# A minibinder against the sulfurtransferase TusE

TusE is a sulfurtransferase from Gammaproteobacteria. The site considered here comprises an aromatic-rich helix, the segment after it and a loop near the C-terminus. All statements about binding come from computed assessments of predicted structures, not from measurements.

Target sequence: MQGIVLTPAHFEILELARSFFFEYGFSPSSRPLSKYISEKKGFEKSRSIYLLSLFPQQPAILIAKIAGLPKPKNCL

Starting 73-residue binder: MEEKELSKAQIELYEAAIKNWENQTPEQKERNAKFAEKYGGEDAGMGVISPEGAEEMKKYIKELKEKLKKEEY

Structure prediction before any mutation:
């Protein structure tokens, strides 16, 4: 079980992923998630190294799991 | 977060997404379909971006509701 302690920075990303799902109807994988974050919060928070610091290994999958979204189909 | 609270949040979000998709104009649906085609081909498999996808999500919501009932006793 992942022992991630959720901070405001984590919730910011989780809320963006939920907003993406509401707007577009599918769970974002890494590339569309990164683009969405860049548009909403800026390039720095969209970088993979930033996302990996918050959600290790496979950020898009972990983000979807924690946010209660369907598993992204291509697992990136 | 407790598993039943997550399931309730999932049901609320998914039902809202279906309703949102159903209320979209043809222009909005076309724009979102192009976006999904560009970024979410394989990602759109479990998405509410077509009549077929909406129906599949409704079935998933039914499963979540049944799971929630079993956990509330």
């Amino acid at each position: 079980m992942q022992g991630i302690v959720l901070t405001p920075a984590h919730f910011e990303i989780l809320e963006l992923a939920r907003s993406f799902f509401f707007e577009y109807g599918f769970s974002p994988s890494s590339r569309p998630l990164s683009k969405y974050i860049s548009e909403k919060k800026g390039f720095e928070k969209s970088r993979s190294i930033y996302l990996l610091s918050l959600f290790p290994q496979q950020p898009a999958i972990l983000i979807a799991k924690i946010a209660g979204l369907p598993k992204p189909k291509n697992c990136l | 977060m407790e598993e039943k609270e997550l399931s309730k949040a999932q049901i609320e979000l998914y039902e809202a997404a279906i309703k949102n998709w159903e209320n979209q104009t043809p222009e909005q649906k076309e724009r979102n379909a192009k976006f999904a085609e560009k970024y979410g081909g394989e990602d759109a498999g479990m998405g509410v971006i077509s009549p077929e996808g909406a129906e599949e999500m409704k079935k998933y919501i039914k499963e979540l509701k049944e799971k929630l009932k079993k956990e509330e006793y």

Initially, binder helix 1 lay against target F21, F22 and G68–P70, helix 2 covered target F20, Y24 and F26, and the following loop met target G25. Each round mutated the template, meaning the best design so far. Residues belong to the binder unless marked as the target's.

## Helix edges and the adjoining loop

Round 1 made L6F+A16S in helix 1, where L6 grazed target I66 and G68 and A16 rested on target F22. Computed binding held roughly level, and the template stayed. F6 settled against target A67 and G68, S16 retained its partner and D43 reached target K73, with no evident benefit.

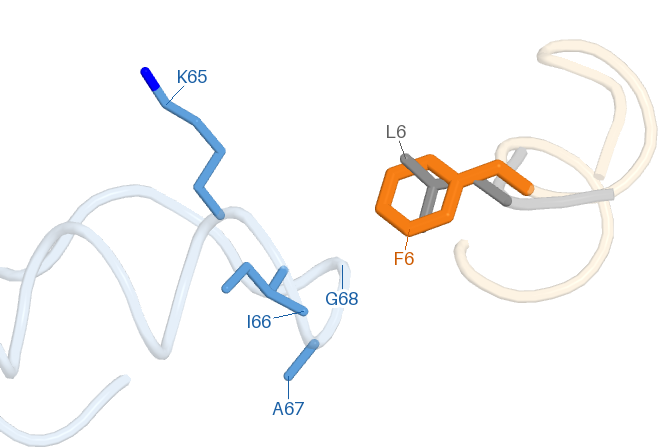
L6F beside target K65–G68, with the old side chain gray, the new one orange and target residues blue. The close-ups each come from a single predicted structure, whose polar contacts are dashed; the text counts only contacts that most of the models share.

Round 2 introduced A9V+Y39E. A9 in helix 1 had no steady partner, while Y39 in helix 2 leaned on target P32 and K35. Computed binding went up, and both mutations were kept. V9 brushed target R18 and A67; E39 stayed against target P32 and hydrogen-bonded through its backbone to target S29. An acid may suit the nearby positive charges of target R31 and K35, though its effect was not isolated.

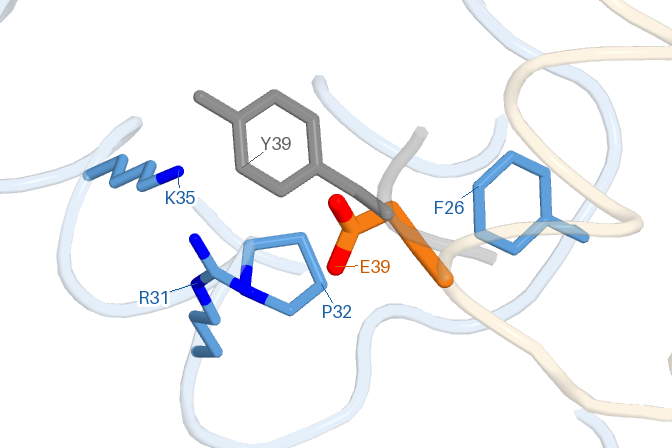
Y39E with target F26, R31, P32 and K35.

In round 3, Q10T+V48R changed a helix 1 residue touching target G68 and a loop residue sharing a backbone hydrogen bond with target G25. The pair was predicted to diminish binding greatly and was dropped. No reliable binding arrangement emerged, so contacts cannot explain the loss.

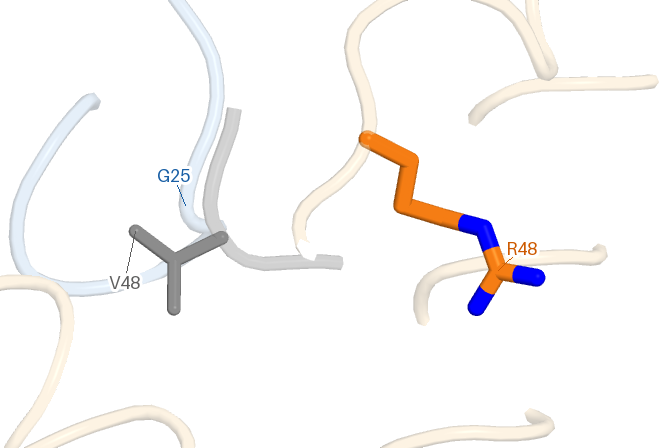
V48R near target G25, overlaid on the earlier design's pose.

## The loop after helix 2

Round 4 tested E37K+G47T. E37 in helix 2 lacked a lasting target contact, and loop residue G47 only skimmed target G25. Computed binding went up sharply, making this the template. K37 remained unengaged, whereas T47 met target F26. A44 now touched target P72, M57 touched target F21, and G45 formed a backbone hydrogen bond with target K71, although E39 lost its bond to target S29. Threonine, less flexible than glycine, may have organized the loop, but K37 could also have contributed.

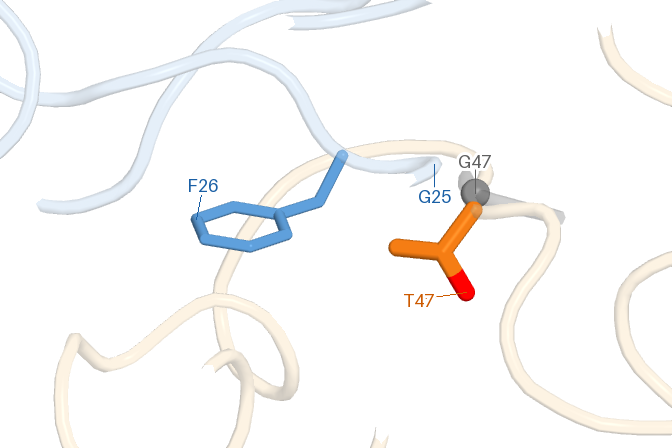
G47T with target G25 and F26.

Round 5 placed D43Q+M46E in the loop, where D43 lay against target K73 and M46 lightly touched target F21 and P70. Computed binding went down steeply, and neither was retained. Q43 and E46 contacted target K73 and P70 respectively, but the contacts just gained by A44, G45 and M57 vanished. Moving a negative charge from beside a lysine into nonpolar surroundings may have displaced the loop.

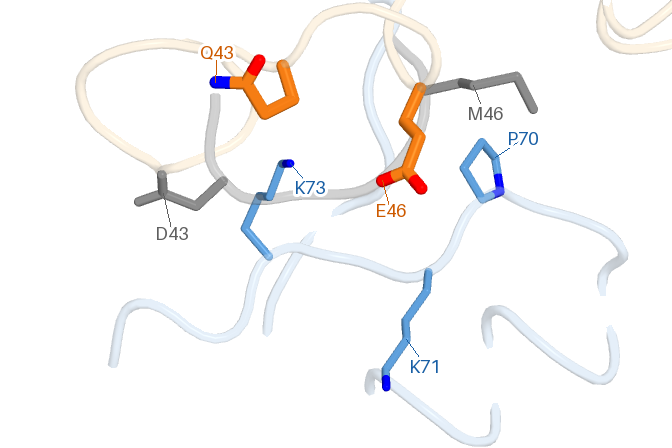
D43Q+M46E with target P70, K71 and K73, the old binder overlaid on the new pose.

Round 6 combined A44G+K69A, replacing the loop alanine on target P72 and a helix 3 lysine without a steady partner. These mutations were predicted to boost binding and were carried forward. G44 only grazed target K71–K73, and A69 made no stable contact. The contacts do not explain the gain, though glycine might ease the backbone geometry beside G45.

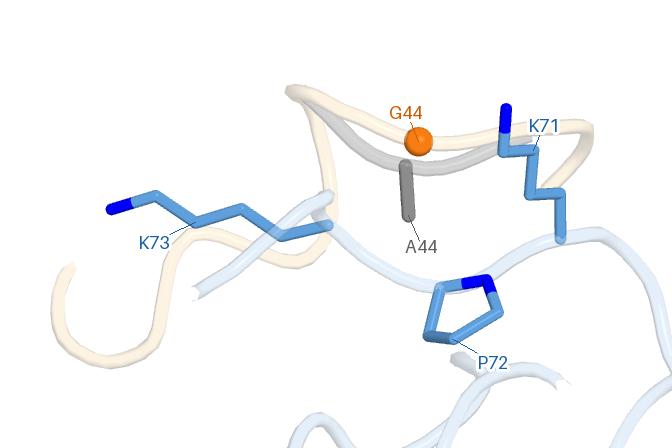
A44G alongside target K71, P72 and K73.

## The aromatic patch and the target's C-terminal loop

Round 7 brought Q24Y+F35R. Q24, between the first two helices, brushed target E23, while F35 in helix 2 nestled among target F20, Y24 and F26. Computed binding went far down, leaving the template unchanged. Y24 hydrogen-bonded to the backbone of target F22 and E23, and R35 bonded to target Y24 and formed a salt bridge with target E39. Meanwhile, the binder's own E39 lost a salt bridge it had acquired with target R31. The new polar contacts apparently could not replace this bridge and the aromatic packing.

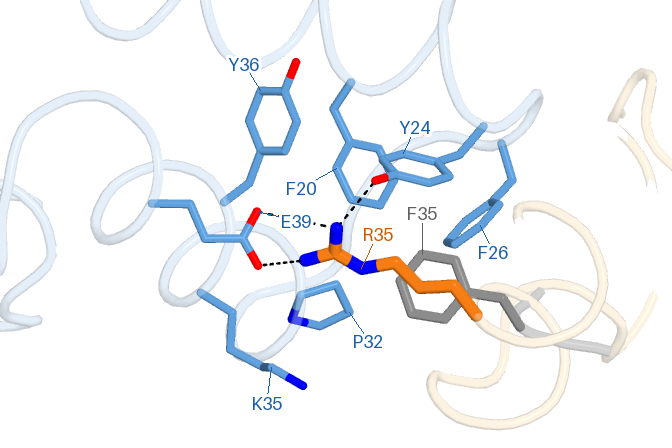
F35R among target F20, Y24, F26 and E39.

In round 8, G41W+M46N altered loop residues in light contact with the target, G41 at target F26 and M46 at target F21 and P70. Predicted to diminish binding substantially, the pair was discarded. W41 spread across target F26, S27, P72 and K73, and N46 met target P70, but D43, G45 and M57 lost their contacts. Either added bulk or methionine's removal may have distorted the loop.

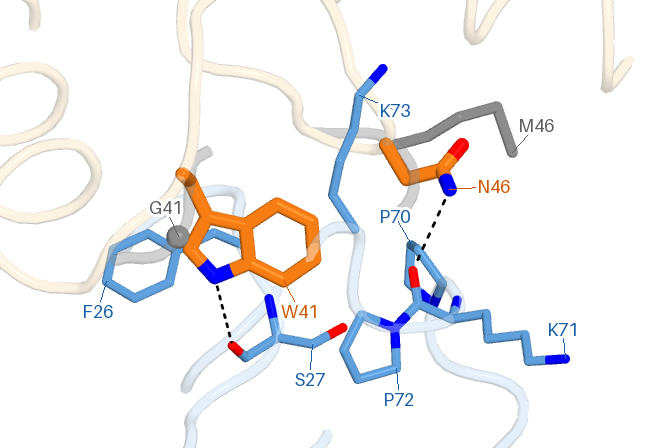
G41W+M46N with target F26, S27 and P70–K73.

Round 9 tried Y14H+I49L. Y14 in helix 1 sat against target F21 and P70 and hydrogen-bonded to the backbone of target G68; loop residue I49 covered target G25. Computed binding went down heavily, so the template stood. The binder could not be placed reliably. Histidine may be too short and polar for tyrosine's double role.

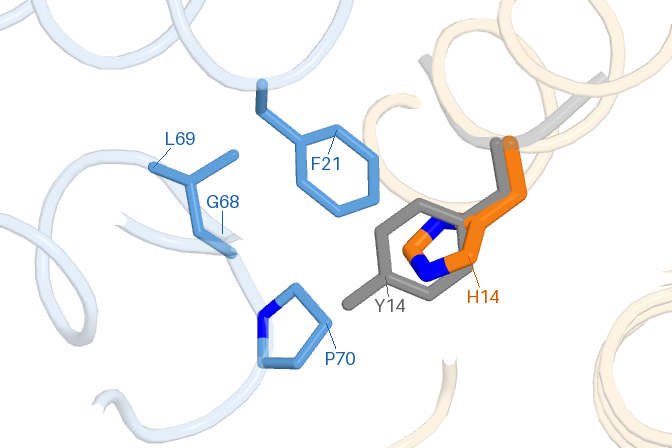
Y14H near target F21 and G68–P70, overlaid on the earlier design's pose.

With N32M+G45R, round 10 changed the helix 2 asparagine on target Y24 and the glycine bonded to target K71. Computed binding went down, and both were set aside. M32 preserved its contact, but R45 lost the backbone bond and M57 left target F21. That bond may require a conformation most accessible to glycine.

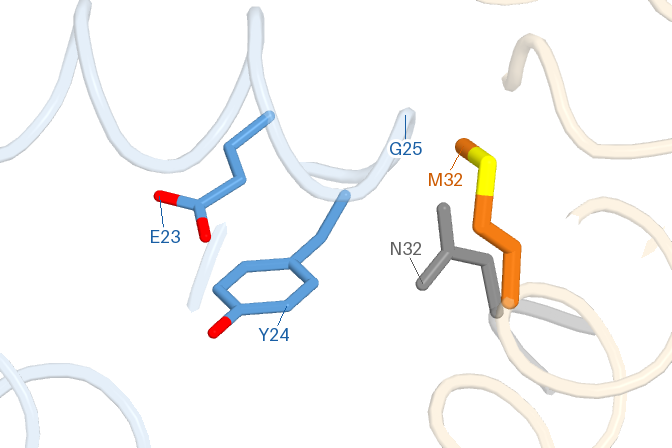
N32M beside target E23, Y24 and G25.

Round 11 made L13V+G44P. L13 in helix 1 contacted target R18, F21 and L69, while G44 skirted target K71–K73. The combination was predicted to diminish binding severely and went no further. V13 reached only target F21 and F22, P44 grazed target K73, and G45 lost its backbone bond. Valine's shorter reach and proline's rigidity are both plausible causes.

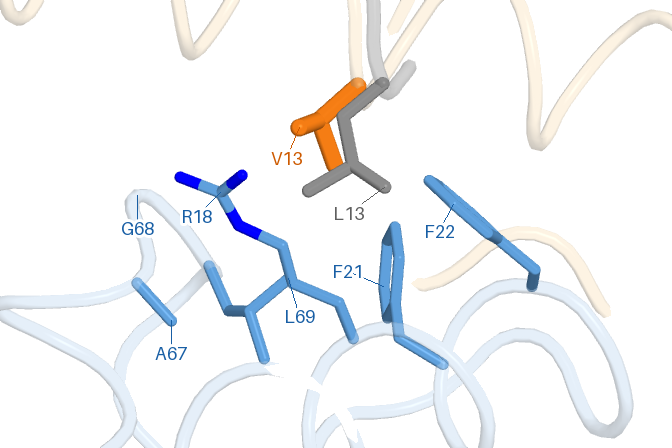
L13V with target R18, F21, F22 and L69.

Round 12 applied Y14K+V48I to the tyrosine spanning target F21, G68 and P70 and the valine bonded to target G25. Computed binding went down sharply, and the template was retained. No dependable pose resulted, but a flexible, charged lysine probably fits this nonpolar surface poorly.

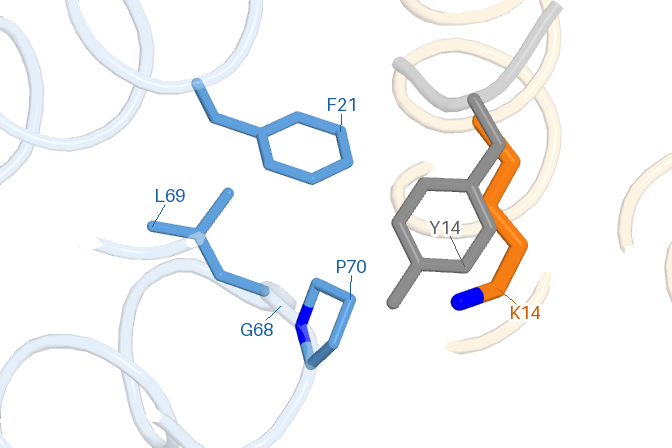
Y14K by target F21 and G68–P70, superimposed on the earlier design's pose.

In round 13, F35Y+G40E replaced the ring among target F20, Y24 and F26 and a loop glycine brushing target K73. This pair was predicted to diminish binding greatly and was rejected. The arrangement was uncertain; the aromatic patch might disfavor a hydroxyl, or the loop might need glycine.

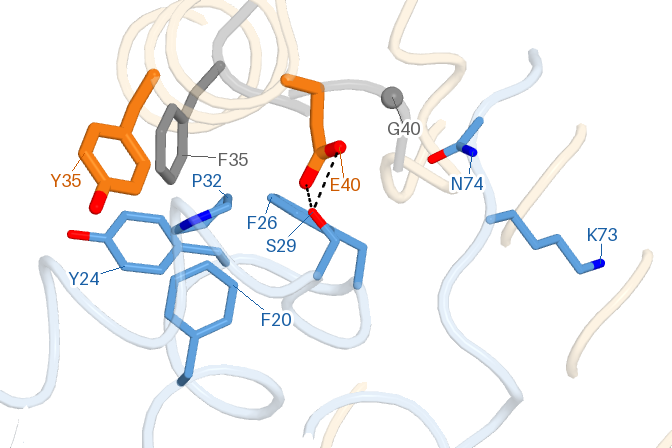
F35Y+G40E with target F20, Y24, F26 and K73.

Round 14 paired Y14V+G45E, changing the ring on target F21 and P70 and the backbone partner of target K71. Computed binding went far down, and neither mutation survived. No trustworthy complex emerged. Both positions had featured in earlier losses, so either could be responsible.

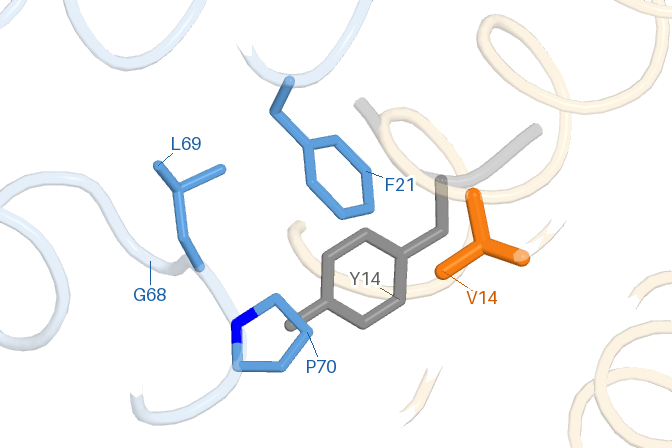
Y14V next to target F21 and G68–P70.

## The rim of the interface

Round 15 examined Q10Y+Q24L, where Q10 rested on target G68 and Q24 skimmed target E23. The mutations were predicted to diminish binding drastically and were abandoned. The pose was unresolved, leaving the cause unclear, although the earlier loss involving Q10T also hints that glutamine suits position 10.

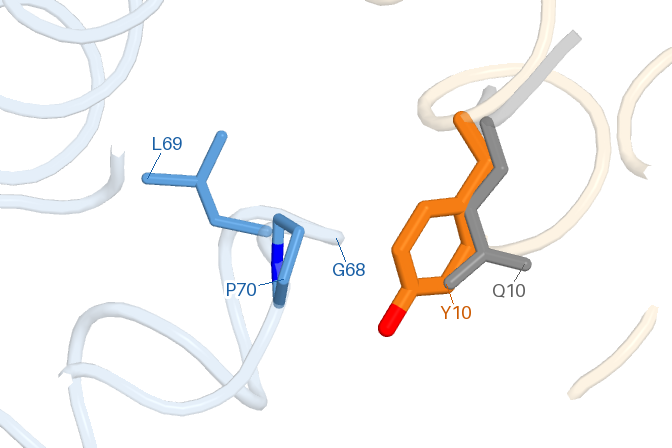
Q10Y with target G68, L69 and P70.

Round 16 made M1Q+G44A. The binder's first residue grazed target M1 and I66, and G44 lightly touched target K71–K73. Computed binding went down, so the template remained. Q1 had no steady partner, while A44 regained target P72. Together with round 6, this suggests that backbone freedom outweighed that contact, though neither round changed position 44 alone.

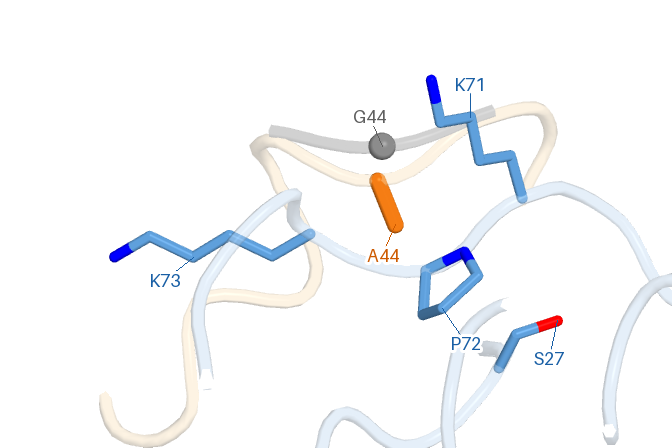
G44A with target S27 and K71–K73.

## The whole interface

The best design came from round 6 and carried A9V+E37K+Y39E+A44G+G47T+K69A. Its interface was confidently modelled, and its computed binding was far above that of the start.

Final sequence: MEEKELSKVQIELYEAAIKNWENQTPEQKERNAKFAKKEGGEDGGMTVISPEGAEEMKKYIKELKEKLAKEEY

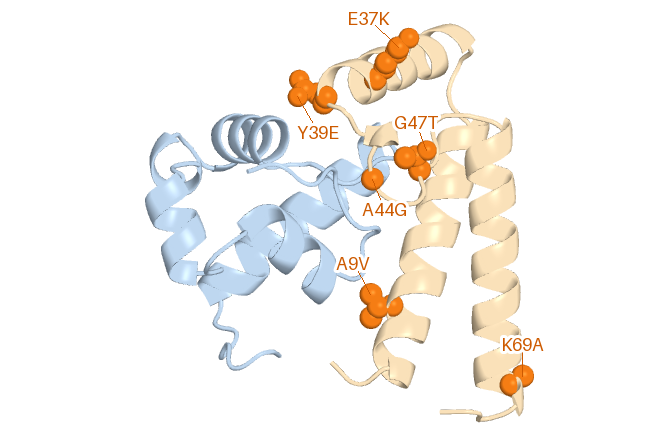
The final complex, with the target pale blue, the binder pale orange and side chains differing from the start as orange spheres.

Because mutations came in pairs, individual preferences remain inferences. The predictions favored nonpolar coverage of the target's aromatics: leucine at 13 and tyrosine at 14 against target F21, and phenylalanine at 35 among target F20, Y24 and F26. They also favored glutamine at 10 and an acid at 39 near target R31.

In the loop, they favored glycines at 44 and 45, threonine at 47 against target F26, and intact backbone bonds from G45 and V48 to target K71 and G25. They argued against replacing Y14 or F35, making M46 more polar, or putting bulky or rigid residues at the remaining loop glycines, even where doing so added contacts.